The target is a GNAT family N-acetyltransferase from Acetobacteraceae.

Target sequence: MGQAEIRFRPATEADFEYILDLSIRTMRAHLERIGRFDPERRRARMRQHLDAGSLHVIAREGATIGCCGLYDRGPHMELHSVFLEPALQGRGLGAEVFAALREAHPGRAWWIEVLKESPARRFWERQGFVLTGDAPFDWILERAPTA

Starting binder sequence: MFKDRRSREERIREFRHRLRHLMEHLNDSIYDLKKAYKKKRKKKSGKSGKRLKKILALIAYEIRKIVKLIKEFLSA

Folding the sequences together gives this model.
Amino acid sequence: MGQAEIRFRPATEADFEYILDLSIRTMRAHLERIGRFDPERRRARMRQHLDAGSLHVIAREGATIGCCGLYDRGPHMELHSVFLEPALQGRGLGAEVFAALREAHPGRAWWIEVLKESPARRFWERQGFVLTGDAPFDWILERAPTA
Amino acid sequence: MFKDRRSREERIREFRHRLRHLMEHLNDSIYDLKKAYKKKRKKKSGKSGKRLKKILALIAYEIRKIVKLIKEFLSA
């Protein structure tokens, strides 16, 4: 099955509340456990991402399955706000989404920051990312163009 | 394996990206500091003071990381 089944479109204002809600549904428990959940700050940050044109809606065969964010930083693509609907997680969909992203951006290195409290690091390591840095609450992972 | 054979432009872009990233974390901590300070002014609570100290320590750590990044860039 090719990437033709997974499609990305730029998010618009009509998508904002959906994406924000999905981000909160995904991250709230993790952030609350470390005392860093702030819905006002999350809304402001997500607004900045939408205004920058970085947010995308992900669809599979016409049905919305989540969102992702992309910045072209020059040396690499920065990936952020990768949230898939919970009912779809754990079935290889994340790997399919990232494969589609790689085909849309061939030959690029990748960069992502993941919350230490969340389980996301293991998933990205399986995608060929390696740990290259950290912050108090986050891991920094990178993927070379030719893993 | 990556080796430091990047052009000057590539090094500048990497530095700017890493600096932007660290600044975002610092800004989040400053936001938390402002919130915790408002809470302390409204309460006589040792818990509010301890939270404030923890946030200040985090800010200091984040500033040290920024300084380290600048020093590494200048020494390359």

Every structure and every verdict on binding here was computed, not measured in an experiment.

The first trial put lysine in place of the binder's Asn27, and the binder was predicted to hold the target about as tightly as before. Neither side chain at this position in the first helix made steady contact with the target, so the added charge had no obvious partner. The starting design remained the template, the best design so far and the base for the next mutation.

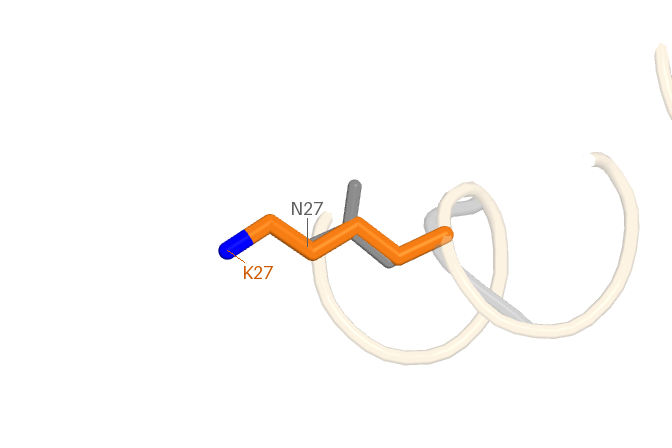
Lysine (orange) in place of Asn27 (gray), with no target residue, otherwise shown in blue, near enough to draw. Throughout, dashed lines are the polar contacts of just the one model drawn; a bond that most other predictions lack is treated as absent in the text.

With phenylalanine in place of His17, also in the first helix, predicted binding improved. The histidine had hydrogen-bonded to the target's His76 and packed against both it and Trp111. Phenylalanine gave up the hydrogen bond but kept the packing and extended it to the target's Arg73, while the binder's Glu14 picked up a hydrogen bond to His76. A nonpolar ring may simply suit this partly aromatic patch better. This design became the template.

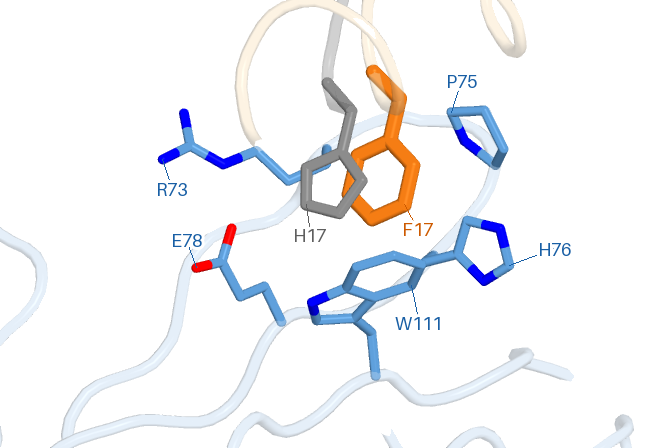
Phenylalanine in place of His17, among the target's Arg73, Pro75, His76, Glu78 and Trp111.

Glutamate in place of Arg20 pushed computed binding downward. The arginine had lain against the target's Arg73, despite their like charges, and formed a salt bridge with its Glu78. Glutamate made no steady contact, and the binder's neighboring His21 lost its hold on Glu78 too. Bringing a negative charge near that acidic residue may have been the problem. The mutation was dropped.

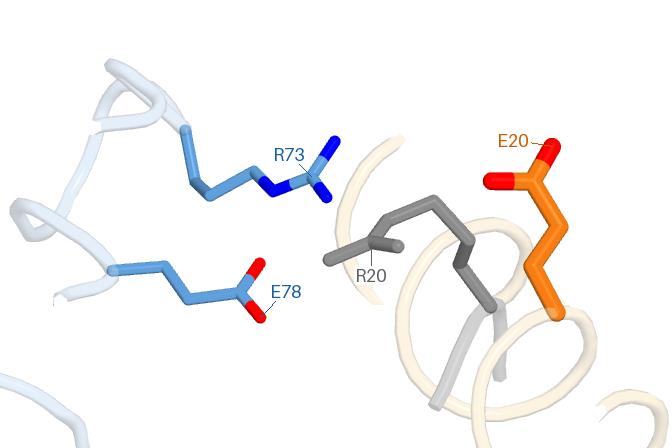
Glutamate in place of Arg20, with the target's Arg73 and Glu78.

My read on isoleucine in place of Lys65, in the second helix, was a loss in predicted affinity. Lysine had donated a hydrogen bond to the backbone of the target's Asp134, something a hydrocarbon side chain cannot do. Isoleucine found no lasting contact and the binder shifted on the target, losing the salt bridge from its Arg18 to the target's Glu142. The lysine probably helped fix its position, and it stayed.

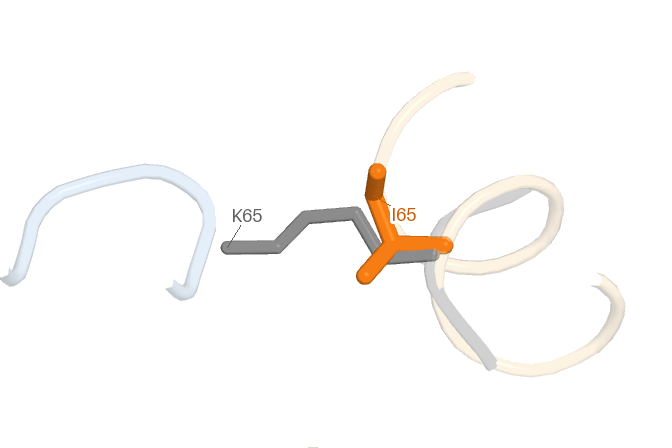
Isoleucine in place of Lys65, with the old binder laid onto the new pose and no target residue near enough to draw.

Threonine in place of Ser7, together with alanine in place of Arg13, appeared to improve binding in the model. Position 7, in a loop, had no steady target contact either way. At position 13, in the first helix, alanine packed against the target's Pro75 just as arginine had, so a methyl group was enough for that contact. The contacts did not explain the gain, and neither mutation could be credited alone. Both went into the template.

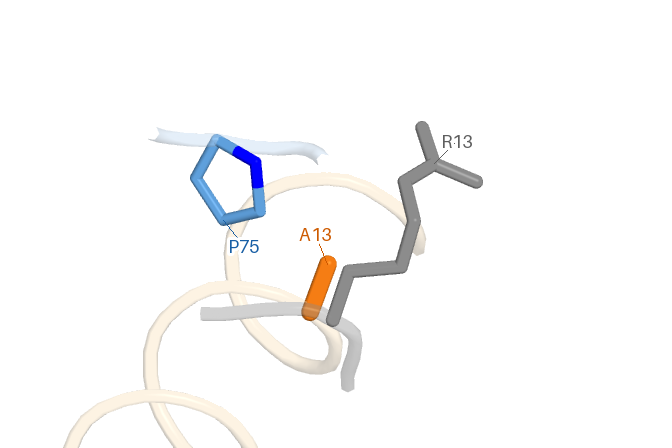
Alanine in place of Arg13, beside the target's Pro75.

After glutamate in place of Ala13 and isoleucine in place of Lys40, the binder was predicted to hold on far more loosely than the template. Glutamate still packed on the target's Pro75, and position 40 made no steady contact before or after. The binder's His21 lost its hydrogen bond and packing with the target's Glu78, but which mutation did the damage was unclear. Neither was kept.

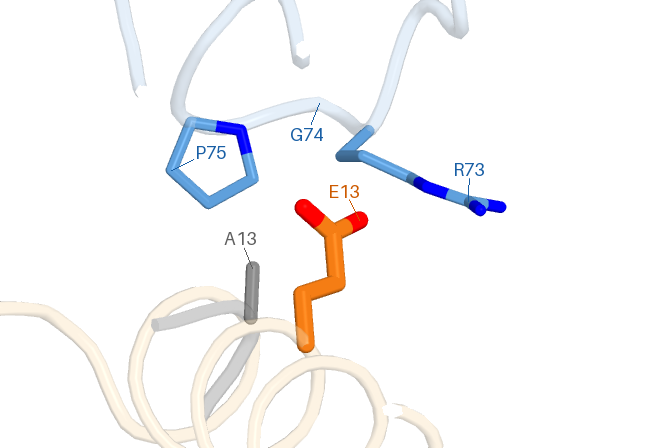
Glutamate in place of Ala13, near the target's Arg73, Gly74 and Pro75.

With glycine in place of Tyr31 and phenylalanine in place of Leu58, predicted binding was reduced. The tyrosine had hydrogen-bonded to the target's Asp38 and packed on its Arg41; glycine did neither. In the second helix, phenylalanine kept leucine's contact with the target's Pro136 and also reached Phe137. Losing the tyrosine plausibly outweighed that extra packing, though the trial did not separate the two. Both were discarded.

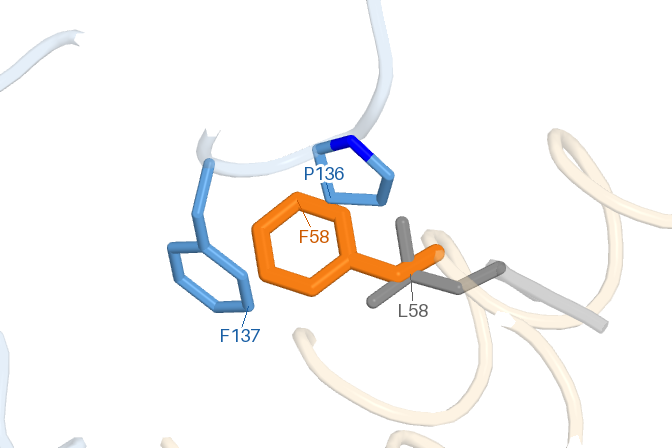
Phenylalanine in place of Leu58, with the target's Pro136 and Phe137.

Glutamine in place of Met1, along with threonine in place of Glu62, moved computed binding essentially nowhere. The binder's first residue had no steady contact in either form. In the second helix, glutamate had packed on the target's Pro136, which the shorter threonine only grazed, at no evident cost in this pairing. The template stayed as it was.

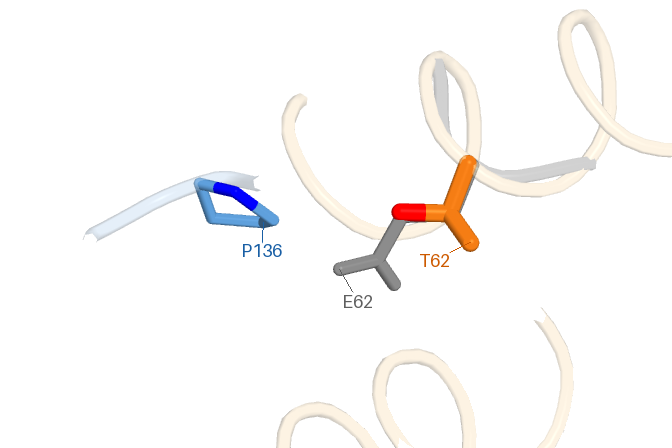
Threonine in place of Glu62, near the target's Pro136.

Tyrosine in place of Arg18 read as a large loss in predicted affinity. This first-helix arginine had formed a salt bridge with the target's Glu142. Tyrosine still hydrogen-bonded to that glutamate, but without a charge, and the binder's Glu14 lost its hydrogen bond to the target's His76. A neutral hydroxyl seemed a poor substitute for the charge pair, and arginine was retained.

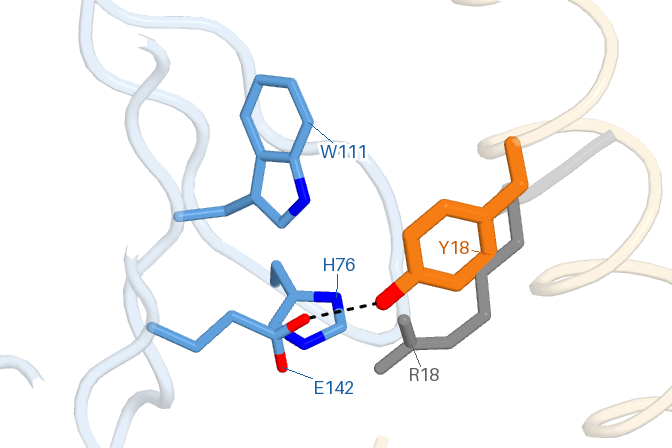
Tyrosine in place of Arg18, with the target's His76, Trp111 and Glu142.

Valine in place of Arg18 appeared to impair modelled binding severely. Short and nonpolar, it offered the target's Glu142 nothing and merely brushed Arg73, with the binder now in a different pose. Together with the tyrosine result, this suggested that the long, positive side chain anchored this part of the helix. Valine was rejected.

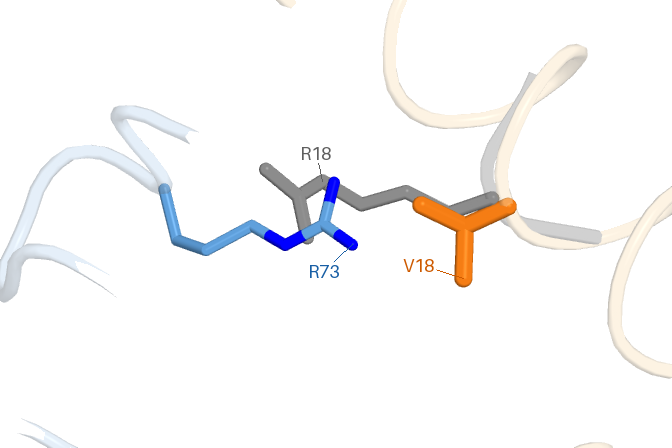
Valine in place of Arg18, near the target's Arg73, with the old binder laid onto the new pose.

After glycine in place of Arg20, the binder was expected to grip more loosely than the template. The packing against the target's Arg73 disappeared, although so did the close approach of like charges. Glycine also makes a helix more flexible, which may have mattered more than the missing contact. The template was unchanged.

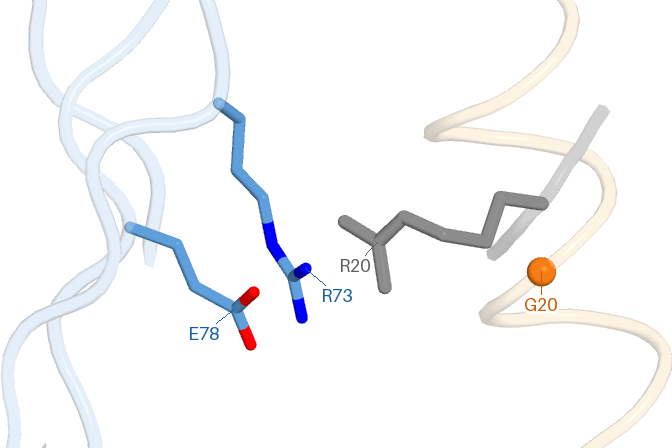
Glycine in place of Arg20, with the target's Arg73 and Glu78.

With valine in place of Glu24, predicted binding fell sharply. Glutamate had only skimmed the target's Arg73, and valine only skimmed its Arg45, so direct contacts hardly accounted for the drop. Nearby, the binder's Arg20 and His21 lost their packing on the target's Arg73 and Glu78, respectively. A branched, greasy side chain may fit badly in a helix facing so many charges. It was not carried forward.

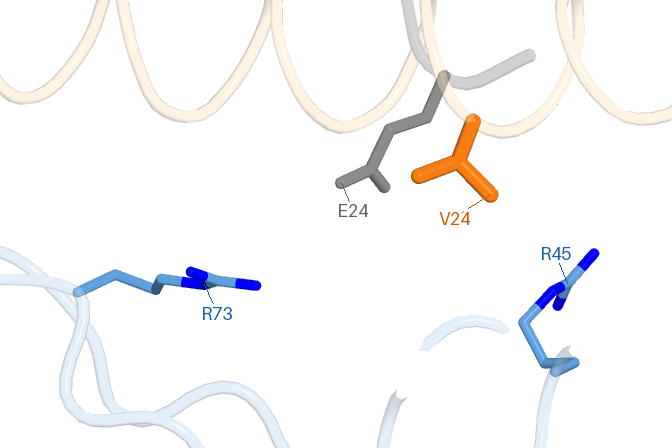
Valine in place of Glu24, with the target's Arg45 and Arg73.

Arginine in place of Glu24, combined with phenylalanine in place of Lys35, sent computed binding down. The arginine gained a salt bridge with the target's Glu113 but came close to the positive Arg45. Phenylalanine gave up lysine's salt bridge with the target's Asp38 and made no steady contact of its own. Either the repulsion or the lost charge pair could have been responsible, and both mutations were dropped.

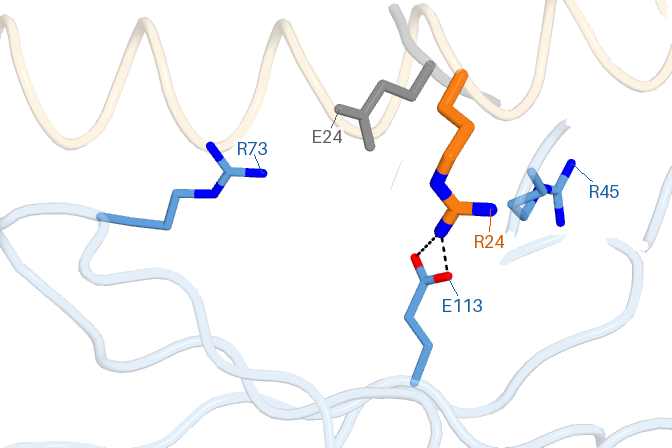
Arginine in place of Glu24, among the target's Arg45, Arg73 and Glu113.

I read lysine in place of Arg16, with threonine in place of Glu62, as probably no real difference in predicted affinity. Position 16 stayed positive and had no steady target contact in either form. Threonine again loosened the packing on the target's Pro136 to a glancing touch. Neither mutation entered the template.

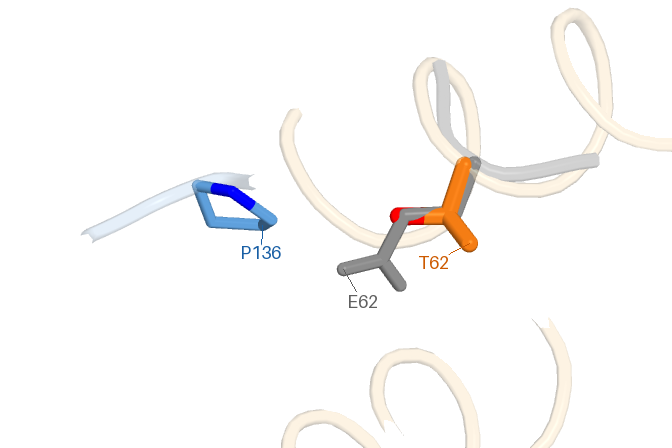
Threonine in place of Glu62, with the target's Pro136.

Leucine in place of Ser29 appeared to strengthen modelled binding. The small, polar serine in the first helix had made no steady contact, whereas leucine reached the target's Pro136. The binder's His25 now packed on that proline too, and its Lys65 gained a salt bridge with the target's Asp134. Covering the nonpolar proline ring likely helped seat the binder against this loop. This design became the template.

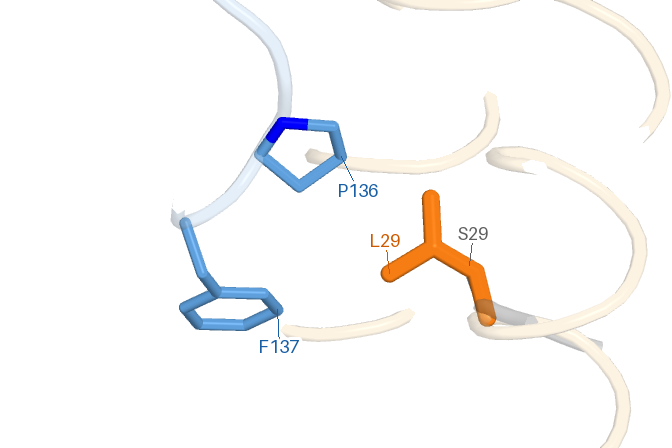
Leucine in place of Ser29, beside the target's Pro136 and Phe137.

After threonine in place of Glu62, this time alone, the binder was predicted to hold on more loosely than the template. As before, most of the contact with the target's Pro136 was lost. That packing may have counted for more with Leu29 on the same proline, or the earlier partner mutations may have masked a cost. Glutamate stayed.

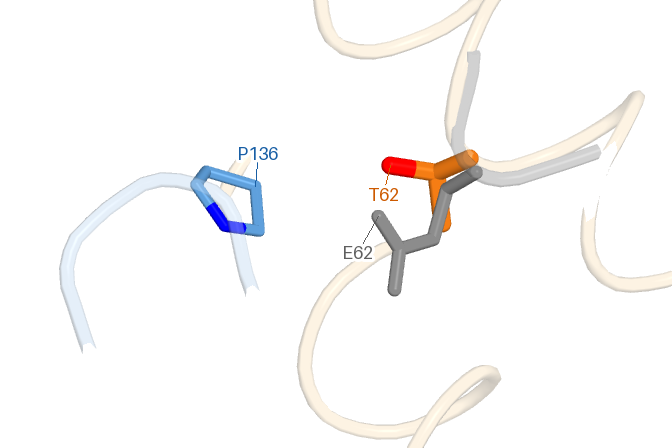
Threonine in place of Glu62, next to the target's Pro136.

With lysine in place of Glu24, predicted binding was about unchanged. Glutamate had sat near the like charge of the target's Glu78, while lysine lightly touched Arg45, Glu78 and Glu113. Since valine had fared so badly, a long, polar side chain seemed to matter more here than the sign of its charge. The template kept glutamate.

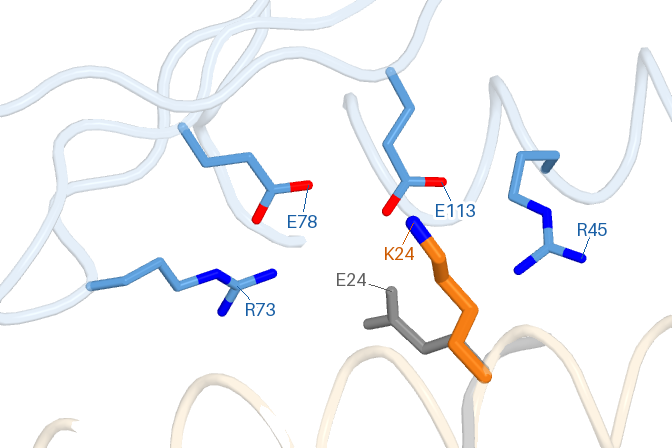
Lysine in place of Glu24, among the target's Arg45, Arg73, Glu78 and Glu113.

Histidine in place of Phe17, restoring the original residue, pushed computed binding downward. It packed on the same target residues, Arg73, His76 and Trp111, while the binder's distant Lys65 lost its salt bridge with the target's Asp134. The local contacts did not explain the difference, but the result again favored the less polar ring. Phenylalanine was retained.

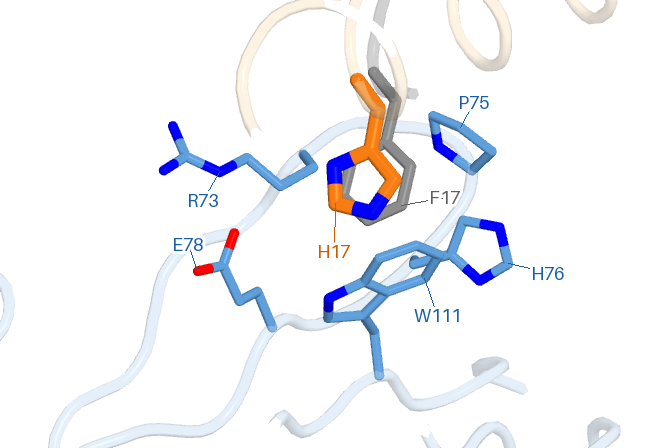
Histidine in place of Phe17, with the target's Arg73, Pro75, His76, Glu78 and Trp111.

My read on asparagine in place of Arg20 was little or no change in predicted affinity. Asparagine made no steady contact, shedding both the packing and the like-charge approach to the target's Arg73. Arginine's contacts therefore looked dispensable, and the earlier losses more likely reflected glutamate's charge and glycine's flexibility. The template stood.

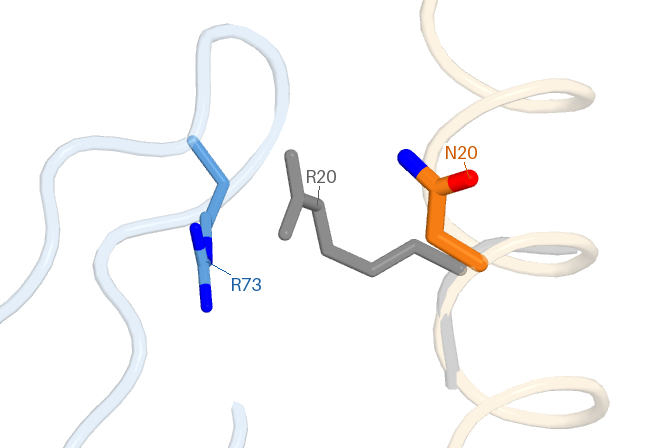
Asparagine in place of Arg20, near the target's Arg73.

The best design overall carried Thr7, Ala13, Phe17 and Leu29. It was predicted to bind far better than the starting design, with a confidently modelled interface.

Final binder sequence: MFKDRRTREERIAEFRFRLRHLMEHLNDLIYDLKKAYKKKRKKKSGKSGKRLKKILALIAYEIRKIVKLIKEFLSA

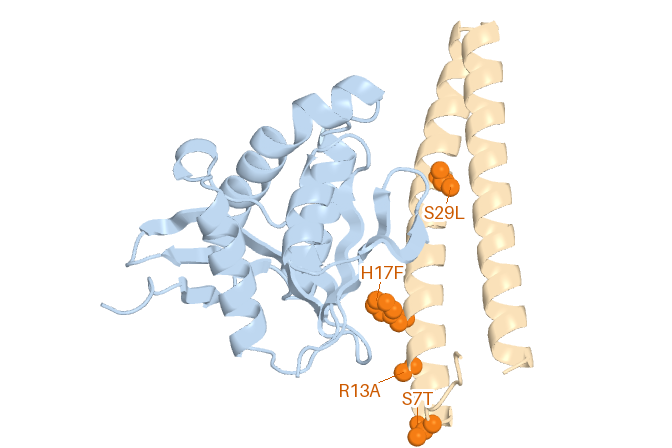
The final complex, with the target in pale blue, the binder in pale orange and side chains that differ from the start as orange spheres.

For this target, the predictions favor a first helix that combines nonpolar packing with well-placed charges. They favor phenylalanine at binder position 17, against the target's Arg73, His76 and Trp111, and arginine at 18, paired with its Glu142. At the target's loop from Asp134 to Phe137, they favor Leu29 and Glu62 on Pro136, and Lys65 reaching Asp134.

The rest of the modelled interface was less directly tested. The binder's His21 and His25 hydrogen-bonded to the target's Glu113, its Asp28 and Asp32 paired with the target's Arg36, Arg41 and Arg45, and its Tyr31 and Lys35 held the target's Asp38. Binder Ala13 rested on the target's Pro75, and Leu58 on its Phe137.

Position 20 tolerated arginine or asparagine, and position 24 glutamate or lysine. The predictions argue against uncharged replacements at 18, glutamate or glycine at 20, valine at 24, threonine at 62 once Leu29 is present, and isoleucine at 65.